# Mutations in a minibinder against a bacterial DUF695 protein

A tryptophan, set among leucines and phenylalanines near the amino terminus, is the most distinctive residue of this site on a bacterial DUF695 domain-containing protein. The site also includes an exposed strand and a neighbouring helix, both rich in acidic residues. All structures and binding effects described here are computed predictions, and none comes from an experiment.

Target sequence: MGLFDWLFPRKPPAEMAGPEQAVIVYFQYSGPDLEDLFTLEERLEKAIAKEGVGEYDGNEVAVDGRDGYLYMYGPDADRLFEVVKPVLAASSEIGKAVARLRYGPPEDGVRETHVRI

Starting minibinder, 92 residues: MTREQMERMLRHLAGRGEKKARALLLKEDKERGTYEFVALVGDKFMRPVYNSRTDKLRVGPIEVDPEIAREKYEAVKRRYPDAEEFEFIINN

Computed backbone of the complex, before any changes:
Amino acid sequence: MGLFDWLFPRKPPAEMAGPEQAVIVYFQYSGPDLEDLFTLEERLEKAIAKEGVGEYDGNEVAVDGRDGYLYMYGPDADRLFEVVKPVLAASSEIGKAVARLRYGPPEDGVRETHVRI
Amino acid sequence: MTREQMERMLRHLAGRGEKKARALLLKEDKERGTYEFVALVGDKFMRPVYNSRTDKLRVGPIEVDPEIAREKYEAVKRRYPDAEEFEFIINN
């Protein structure tokens, strides 16, 4: 377990039916400023929580600011994507985004689809 | 992690304008090249993980309520009183 787990306990996956599926969004952006990205993340987190379809788990961005990933997990990647797709589509701050829907644990051979947003 | 490296990471997270930033370095994993810290940047609480091998930051969910953000940061500081703390005024 990472250091942050004991400081800010997350609910066990069993309470949420185990978040084994994922929606991972690759996006491109320009500029050094991440404030618009953080605003988008807040919208994603709220939409996901409101519909009860999973959790938003943050971003990973290159420090050069050129591109990044958004990580979302839940028991049903299709339901999760239905909720987050309109939020992503309405966001002018990301470009050329591709969502990777993973239908199981992050193991070799897991079924995935890729959807251009 | 040096003060200069921490400033670079916090500058990337701070966005435009002048902001106060504080950070606690909580864990260093030299085998993986990762640094885990908590940061209070412009009244937002963040839990960044920097990977020195890839030069990427992973940032978990952000606390944007200033009062809750401060409380979370201070709680971590109380829990880890020996953690190295960095403070900056960042102007981007």

In the starting model, the binder's fourth strand pairs with the target's exposed strand: binder Asp55, Leu57 and Val59 form backbone hydrogen bonds with target Val63, Val61 and Asn59, respectively. Each candidate carries one mutation of the reference, the best design so far, and is compared with it.

## p.Asp55Glu

Much weaker binding is computed for p.Asp55Glu, and the starting design remains the reference. Binder Asp55, in the fourth strand, rests against target Val63 while pairing with its backbone. Glutamate keeps the charge and adds only a methylene group, yet the candidate cannot be placed reliably on the target. The longer side chain may disturb the local geometry needed for strand pairing.

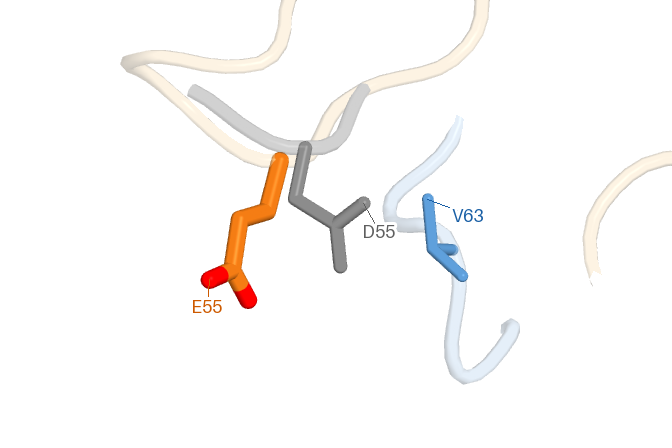
Binder p.Asp55Glu beside target Val63, with the old side chain in gray, the new one in orange and target residues in blue. The close-ups each come from a single predicted structure, whose polar contacts are dashed; a bond that most other predictions lack is treated as absent in the text.

## p.Arg58Ile

With p.Arg58Ile, predicted binding falls far below that of the reference, so arginine stays. From the fourth strand, binder Arg58 forms a salt bridge with target Asp57 and lies against target Glu60 and Tyr71. Isoleucine has neither the charge nor the reach for this acidic surface. That is a plausible cause, although the mutant complex is too uncertain to inspect.

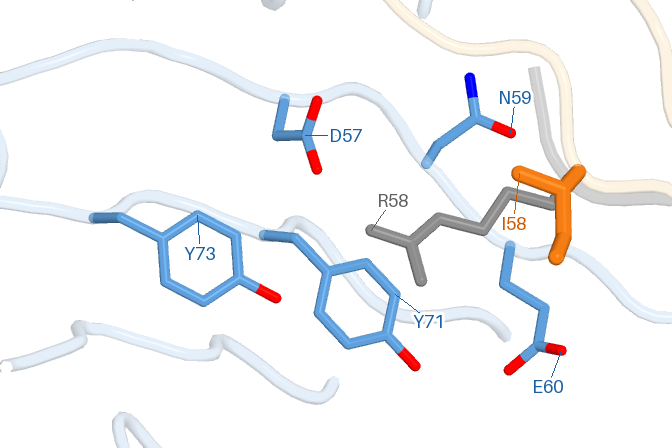
The p.Arg58Ile candidate laid onto the earlier design's pose, with target Asp57, Asn59, Glu60, Tyr71 and Tyr73.

## p.Leu26Val

The p.Leu26Val mutation sends modelled binding sharply downward and is discarded. Binder Leu26, in the first strand, contacts target Leu3 and Phe4, whereas the valine candidate has no dependable binding arrangement. A shorter side chain, branched close to the backbone, may fill this space poorly despite being hydrophobic.

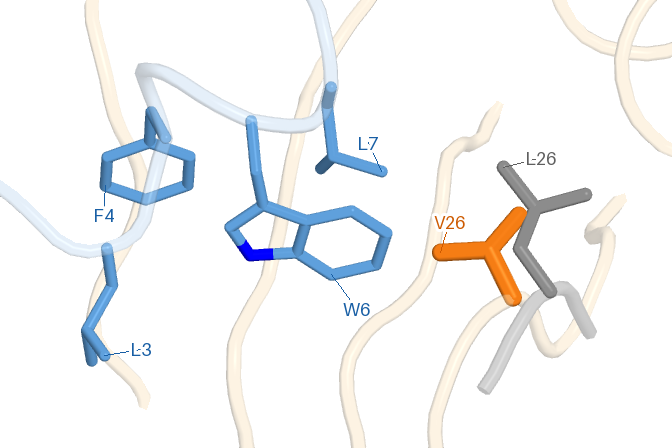
Binder p.Leu26Val with target Leu3, Phe4, Trp6 and Leu7.

## p.Glu36Ala

The p.Glu36Ala candidate is expected to bind more weakly than the reference, which is retained. Binder Glu36, in the second strand, lies against target Phe4. Alanine removes the charge and most of the side chain, and the binder's placement becomes uncertain, leaving no new contacts from which to establish a cause.

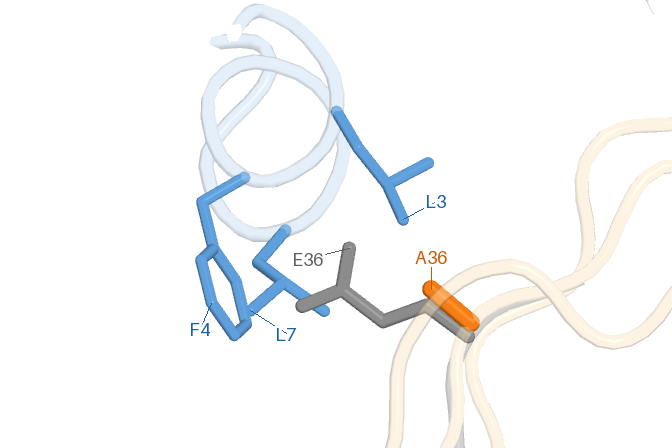
Binder p.Glu36Ala with target Leu3, Phe4 and Leu7.

## p.Val38Met

Essentially unaltered binding is computed for p.Val38Met, and valine is kept. Binder Val38, also in the second strand, touches target Phe4, and the longer methionine reaches target Leu7 as well. Elsewhere, binder Met9, Leu26 and Val76 lose contact with target Val63, Phe4 and Phe8, respectively, so the gain and losses may cancel.

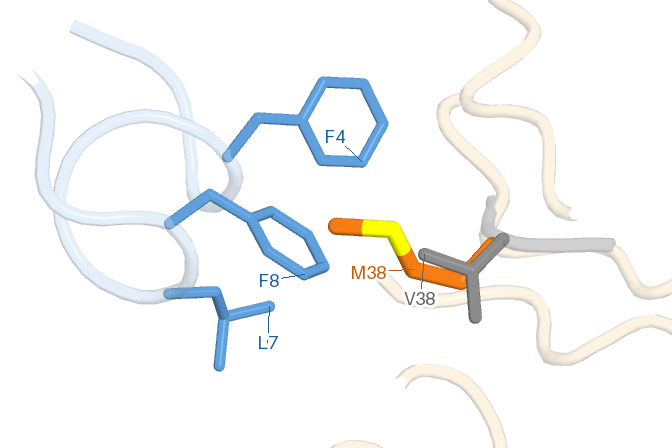
Binder p.Val38Met with target Phe4, Leu7 and Phe8.

## p.Pro61Trp

With p.Pro61Trp, predicted binding stays about level, and the reference stands. Binder Pro61, in the loop after the fourth strand, sits against target Asp57, whereas tryptophan meets target Phe8. Binder Val59 gains a hydrogen bond to target Asn59, but other contacts disappear, including that of binder Arg58 with target Tyr71. The large ring appears to redistribute contacts without net benefit.

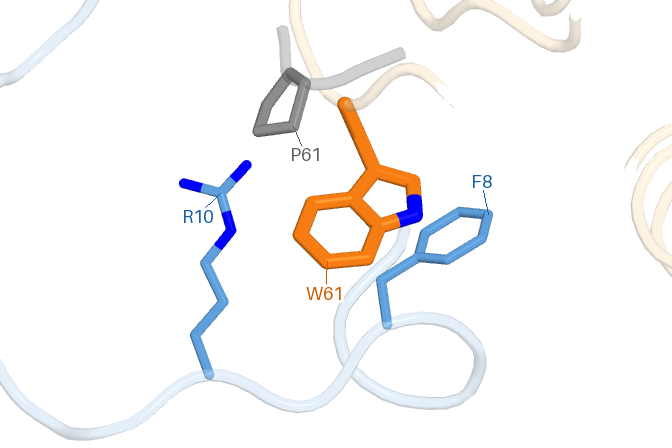
Binder p.Pro61Trp with target Phe8 and Arg10, the old binder laid onto the new pose.

## p.Lys56Arg

The p.Lys56Arg mutation moves modelled binding sharply upward, and this candidate becomes the reference. Binder Lys56, in the fourth strand, contacts target Glu60 and Val61. Arginine keeps both, adds target Ala62 and Tyr69, and forms salt bridges with target Glu60 and Asp67.

Since the charge is unchanged, the gain probably reflects the reach and shape of the guanidinium group, which can donate hydrogen bonds in several directions. This apparently outweighs both the nearby positive charge of target Arg66 and the lost contacts of binder Arg79 and Tyr80 with target Leu7.

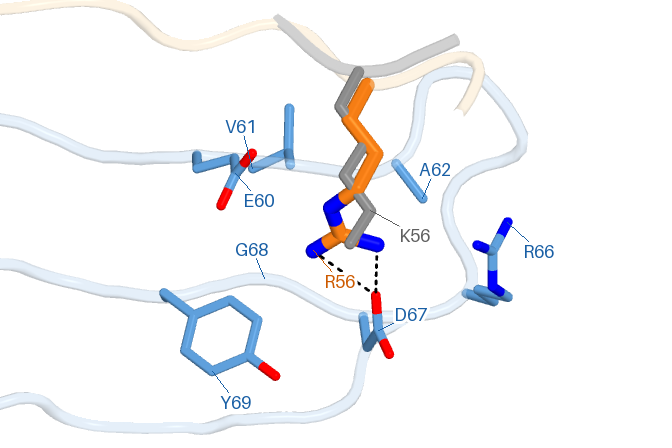
Binder p.Lys56Arg with target Glu60, Val61, Ala62, Arg66, Asp67, Gly68 and Tyr69.

## p.Tyr50Ile

For p.Tyr50Ile, binding is expected to be far weaker than that of the new reference, so tyrosine stays. Binder Tyr50, in the third strand, presses against target Val63, which isoleucine only grazes. Binder Met9 also loses that valine, and binder Val38 loses target Phe4. The aromatic ring may help enclose the target's valine at the end of the paired strands.

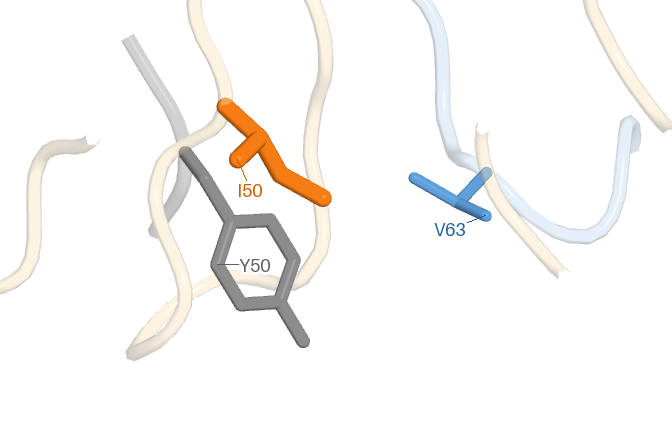
Binder p.Tyr50Ile beside target Val63.

## p.Glu36Phe

Weaker binding is computed for p.Glu36Phe, which is not carried forward. In the current reference, binder Glu36 only brushes target Leu3, while phenylalanine engages target Phe4 and Trp6. Surrounding contacts shift: binder Leu26 trades target Leu3 for Leu7, for example, and binder Val38 and Arg79 lose target Phe4 and Trp6, respectively. The added ring may compete with its neighbours for the same hydrophobic patch.

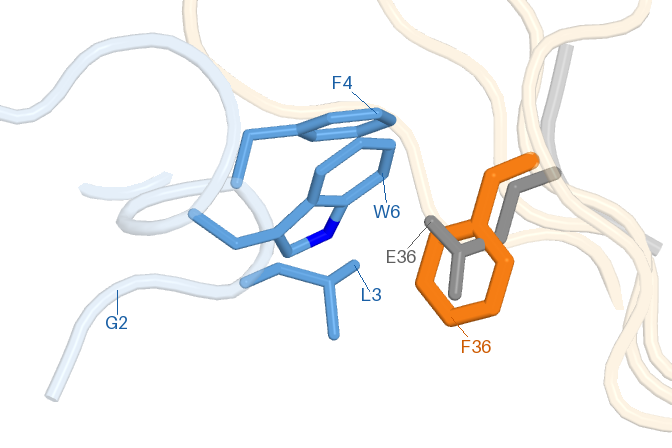
Binder p.Glu36Phe with target Gly2, Leu3, Phe4 and Trp6.

## p.Phe37Leu

With p.Phe37Leu, predicted binding drops, and the reference is unchanged. Binder Phe37, in the second strand, makes marginal contact with target Phe4, and leucine makes no consistent target contact. Binder Lys44 gains a salt bridge with target Glu35, while contacts with target Val63, Asp33 and Asp57 are lost. These scattered changes offer no direct explanation, though the ring may support the binder's own fold.

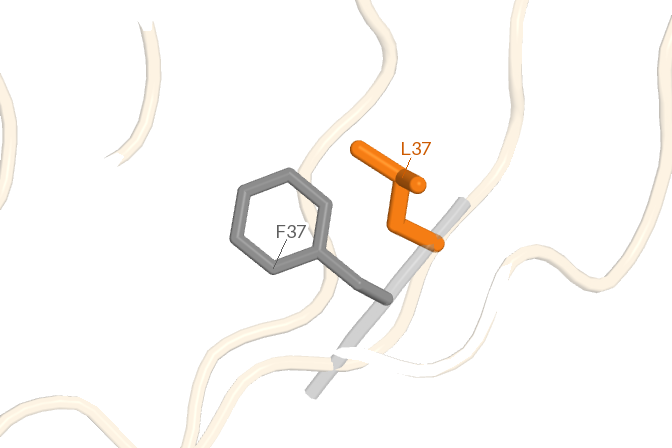
Binder p.Phe37Leu, with no target residue close enough to be drawn.

## p.Arg47Ala

The p.Arg47Ala mutation shifts modelled binding in no clear direction and is not adopted. Binder Arg47, in the third strand, lies against target Phe4. Alanine keeps that contact and adds target Phe8, while binder Phe45 gains target Leu7. Binder Tyr80, however, loses its hydrogen bond and packing with target Trp6. A long, charged side chain seems dispensable here.

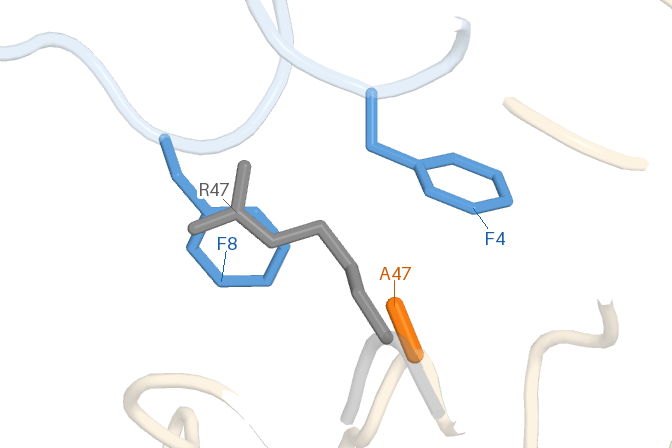
Binder p.Arg47Ala with target Phe4 and Phe8.

## p.Leu26Tyr

The p.Leu26Tyr candidate is expected to bind on a par with the reference, and leucine is kept. Binder Leu26 touches target Leu3, but tyrosine finds no persistent partner on the target, and binder Tyr80 again loses target Trp6. Direct contact from this position thus seems unnecessary in this reference. The earlier valine penalty may instead reflect size or branching, although it arises in a design without Arg56.

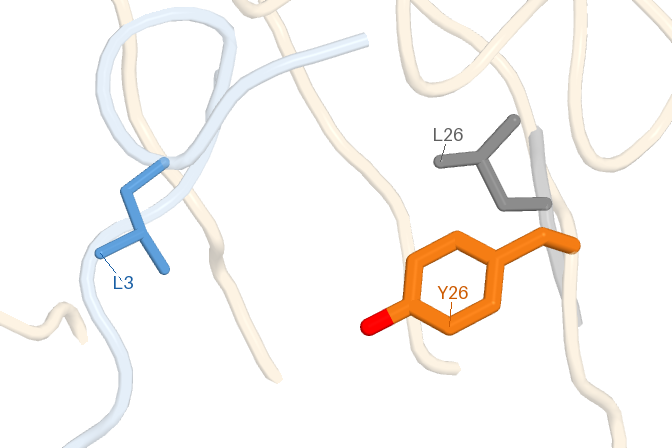
Binder p.Leu26Tyr beside target Leu3.

## p.Arg79Ala

Little change in binding is computed for p.Arg79Ala, and the reference stands. Binder Arg79, in the second helix, rests on target Trp6, whereas alanine contacts target Leu7. The contact between arginine and tryptophan therefore appears replaceable.

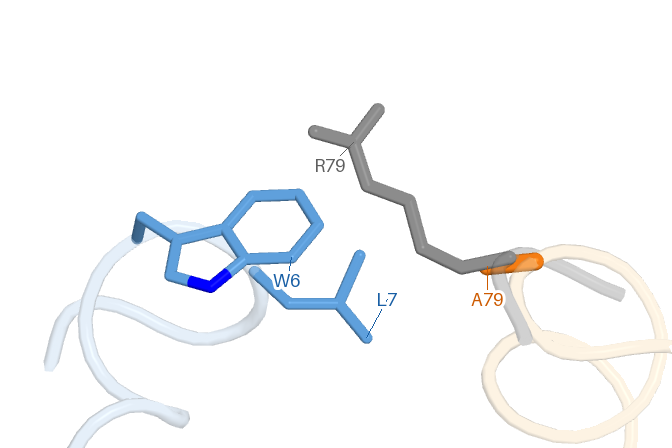
Binder p.Arg79Ala with target Trp6 and Leu7.

## p.Val64Arg

With p.Val64Arg, predicted binding rises, giving a new reference that carries both Arg56 and Arg64. Binder Val64, in a loop, scarcely reaches Glu42 in the target's acidic helix. Arginine lies against that glutamate and forms a hydrogen bond to the backbone of target Phe38, although binder Arg16 loses contact with target Asp33. Length and hydrogen bonding probably explain the gain. The positive charge may also suit this helix, but Arg64 forms no modelled salt bridge.

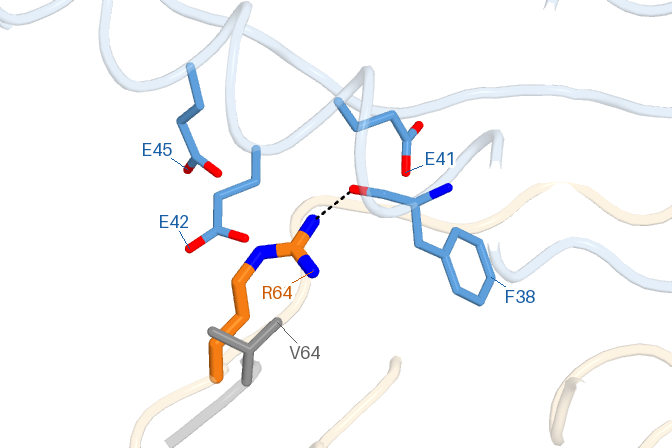
Binder p.Val64Arg with target Phe38, Glu41, Glu42 and Glu45.

## p.Glu36Pro

The p.Glu36Pro mutation leaves modelled binding roughly where it is and is not retained. Binder Glu36 now contacts target Leu3 and Phe4, while proline holds neither, and other binder contacts with target Phe4, Trp6 and Phe8 lapse. The contacts do not explain why proline is tolerated when alanine and phenylalanine are not, and each is judged against a different reference.

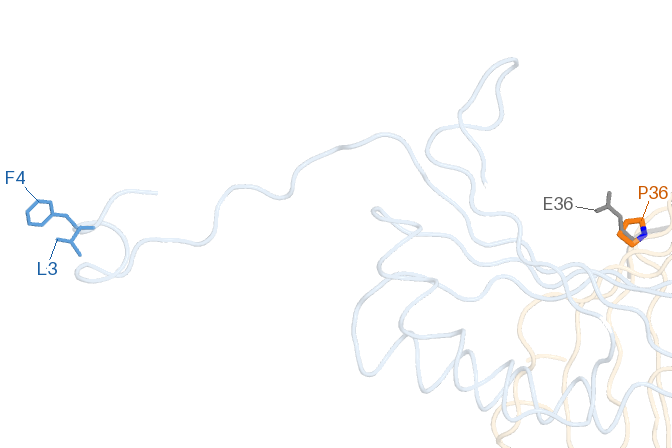
Binder p.Glu36Pro with target Leu3 and Phe4.

## p.Pro48Ala

For p.Pro48Ala, binding is expected to be stronger than that of the reference, and the mutation is kept. At this third-strand position, both proline and alanine only skim target Phe4. Around it, binder Arg47, Val49 and Arg58 gain contacts with target Leu7, Phe4 and Leu3, respectively, while binder Leu26, Met46 and Tyr50 lose target Phe4, Phe38 and Val63. The benefit is probably indirect: alanine restores a backbone amide hydrogen and may let the strand adopt a more regular shape.

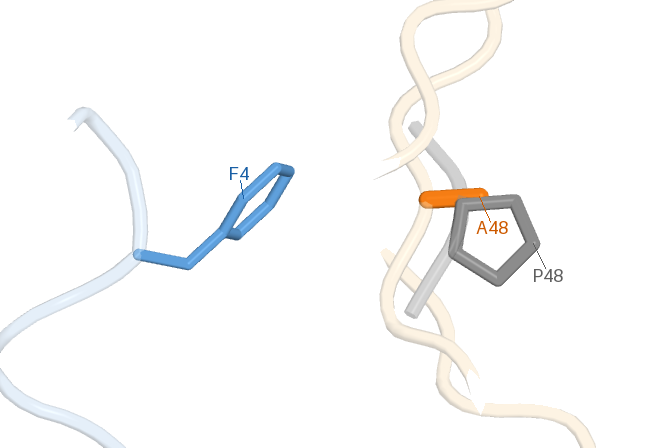
Binder p.Pro48Ala beside target Phe4.

## The design with p.Pro48Ala, p.Lys56Arg and p.Val64Arg

The best design overall combines these three mutations and is predicted to bind far more strongly than the starting design, with a confidently modelled interface.

Final sequence: MTREQMERMLRHLAGRGEKKARALLLKEDKERGTYEFVALVGDKFMRAVYNSRTDRLRVGPIERDPEIAREKYEAVKRRYPDAEEFEFIINN

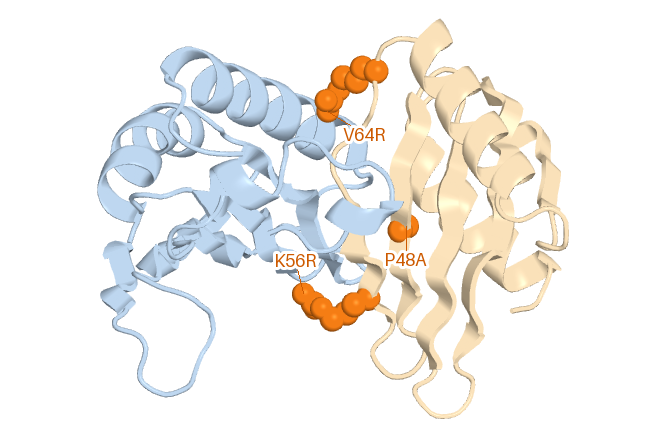
The whole final complex, with the target in pale blue, the binder in pale orange and the mutated side chains Ala48, Arg56 and Arg64 as orange spheres.

## What the target asks of a binder

The predictions favor a binder that pairs with the target's exposed strand through positions 55, 57 and 59 and presents arginines to the acidic surface around it. Binder Arg56 bridges target Glu60 and Asp67, binder Arg58 bridges target Asp57, and binder Arg64 reaches the target helix at Phe38 and Glu42.

In the supporting positions, they favor aspartate over glutamate at 55, alanine over proline at 48, and aromatic residues at 37 and 50. Binder Tyr50 no longer rests on target Val63 in the best design, so its role may be partly structural. The mutations to avoid are isoleucine at 50 or 58, glutamate at 55, valine at 26, leucine at 37, and alanine or phenylalanine at 36.

The target's hydrophobic amino terminus is covered by residues including binder Phe45, Val49 and Val76, but larger side chains at 26, 36, 38 or 61 bring no predicted gain. The models favor keeping that cover while directing long, hydrogen-bonding side chains at the acidic strand and helix.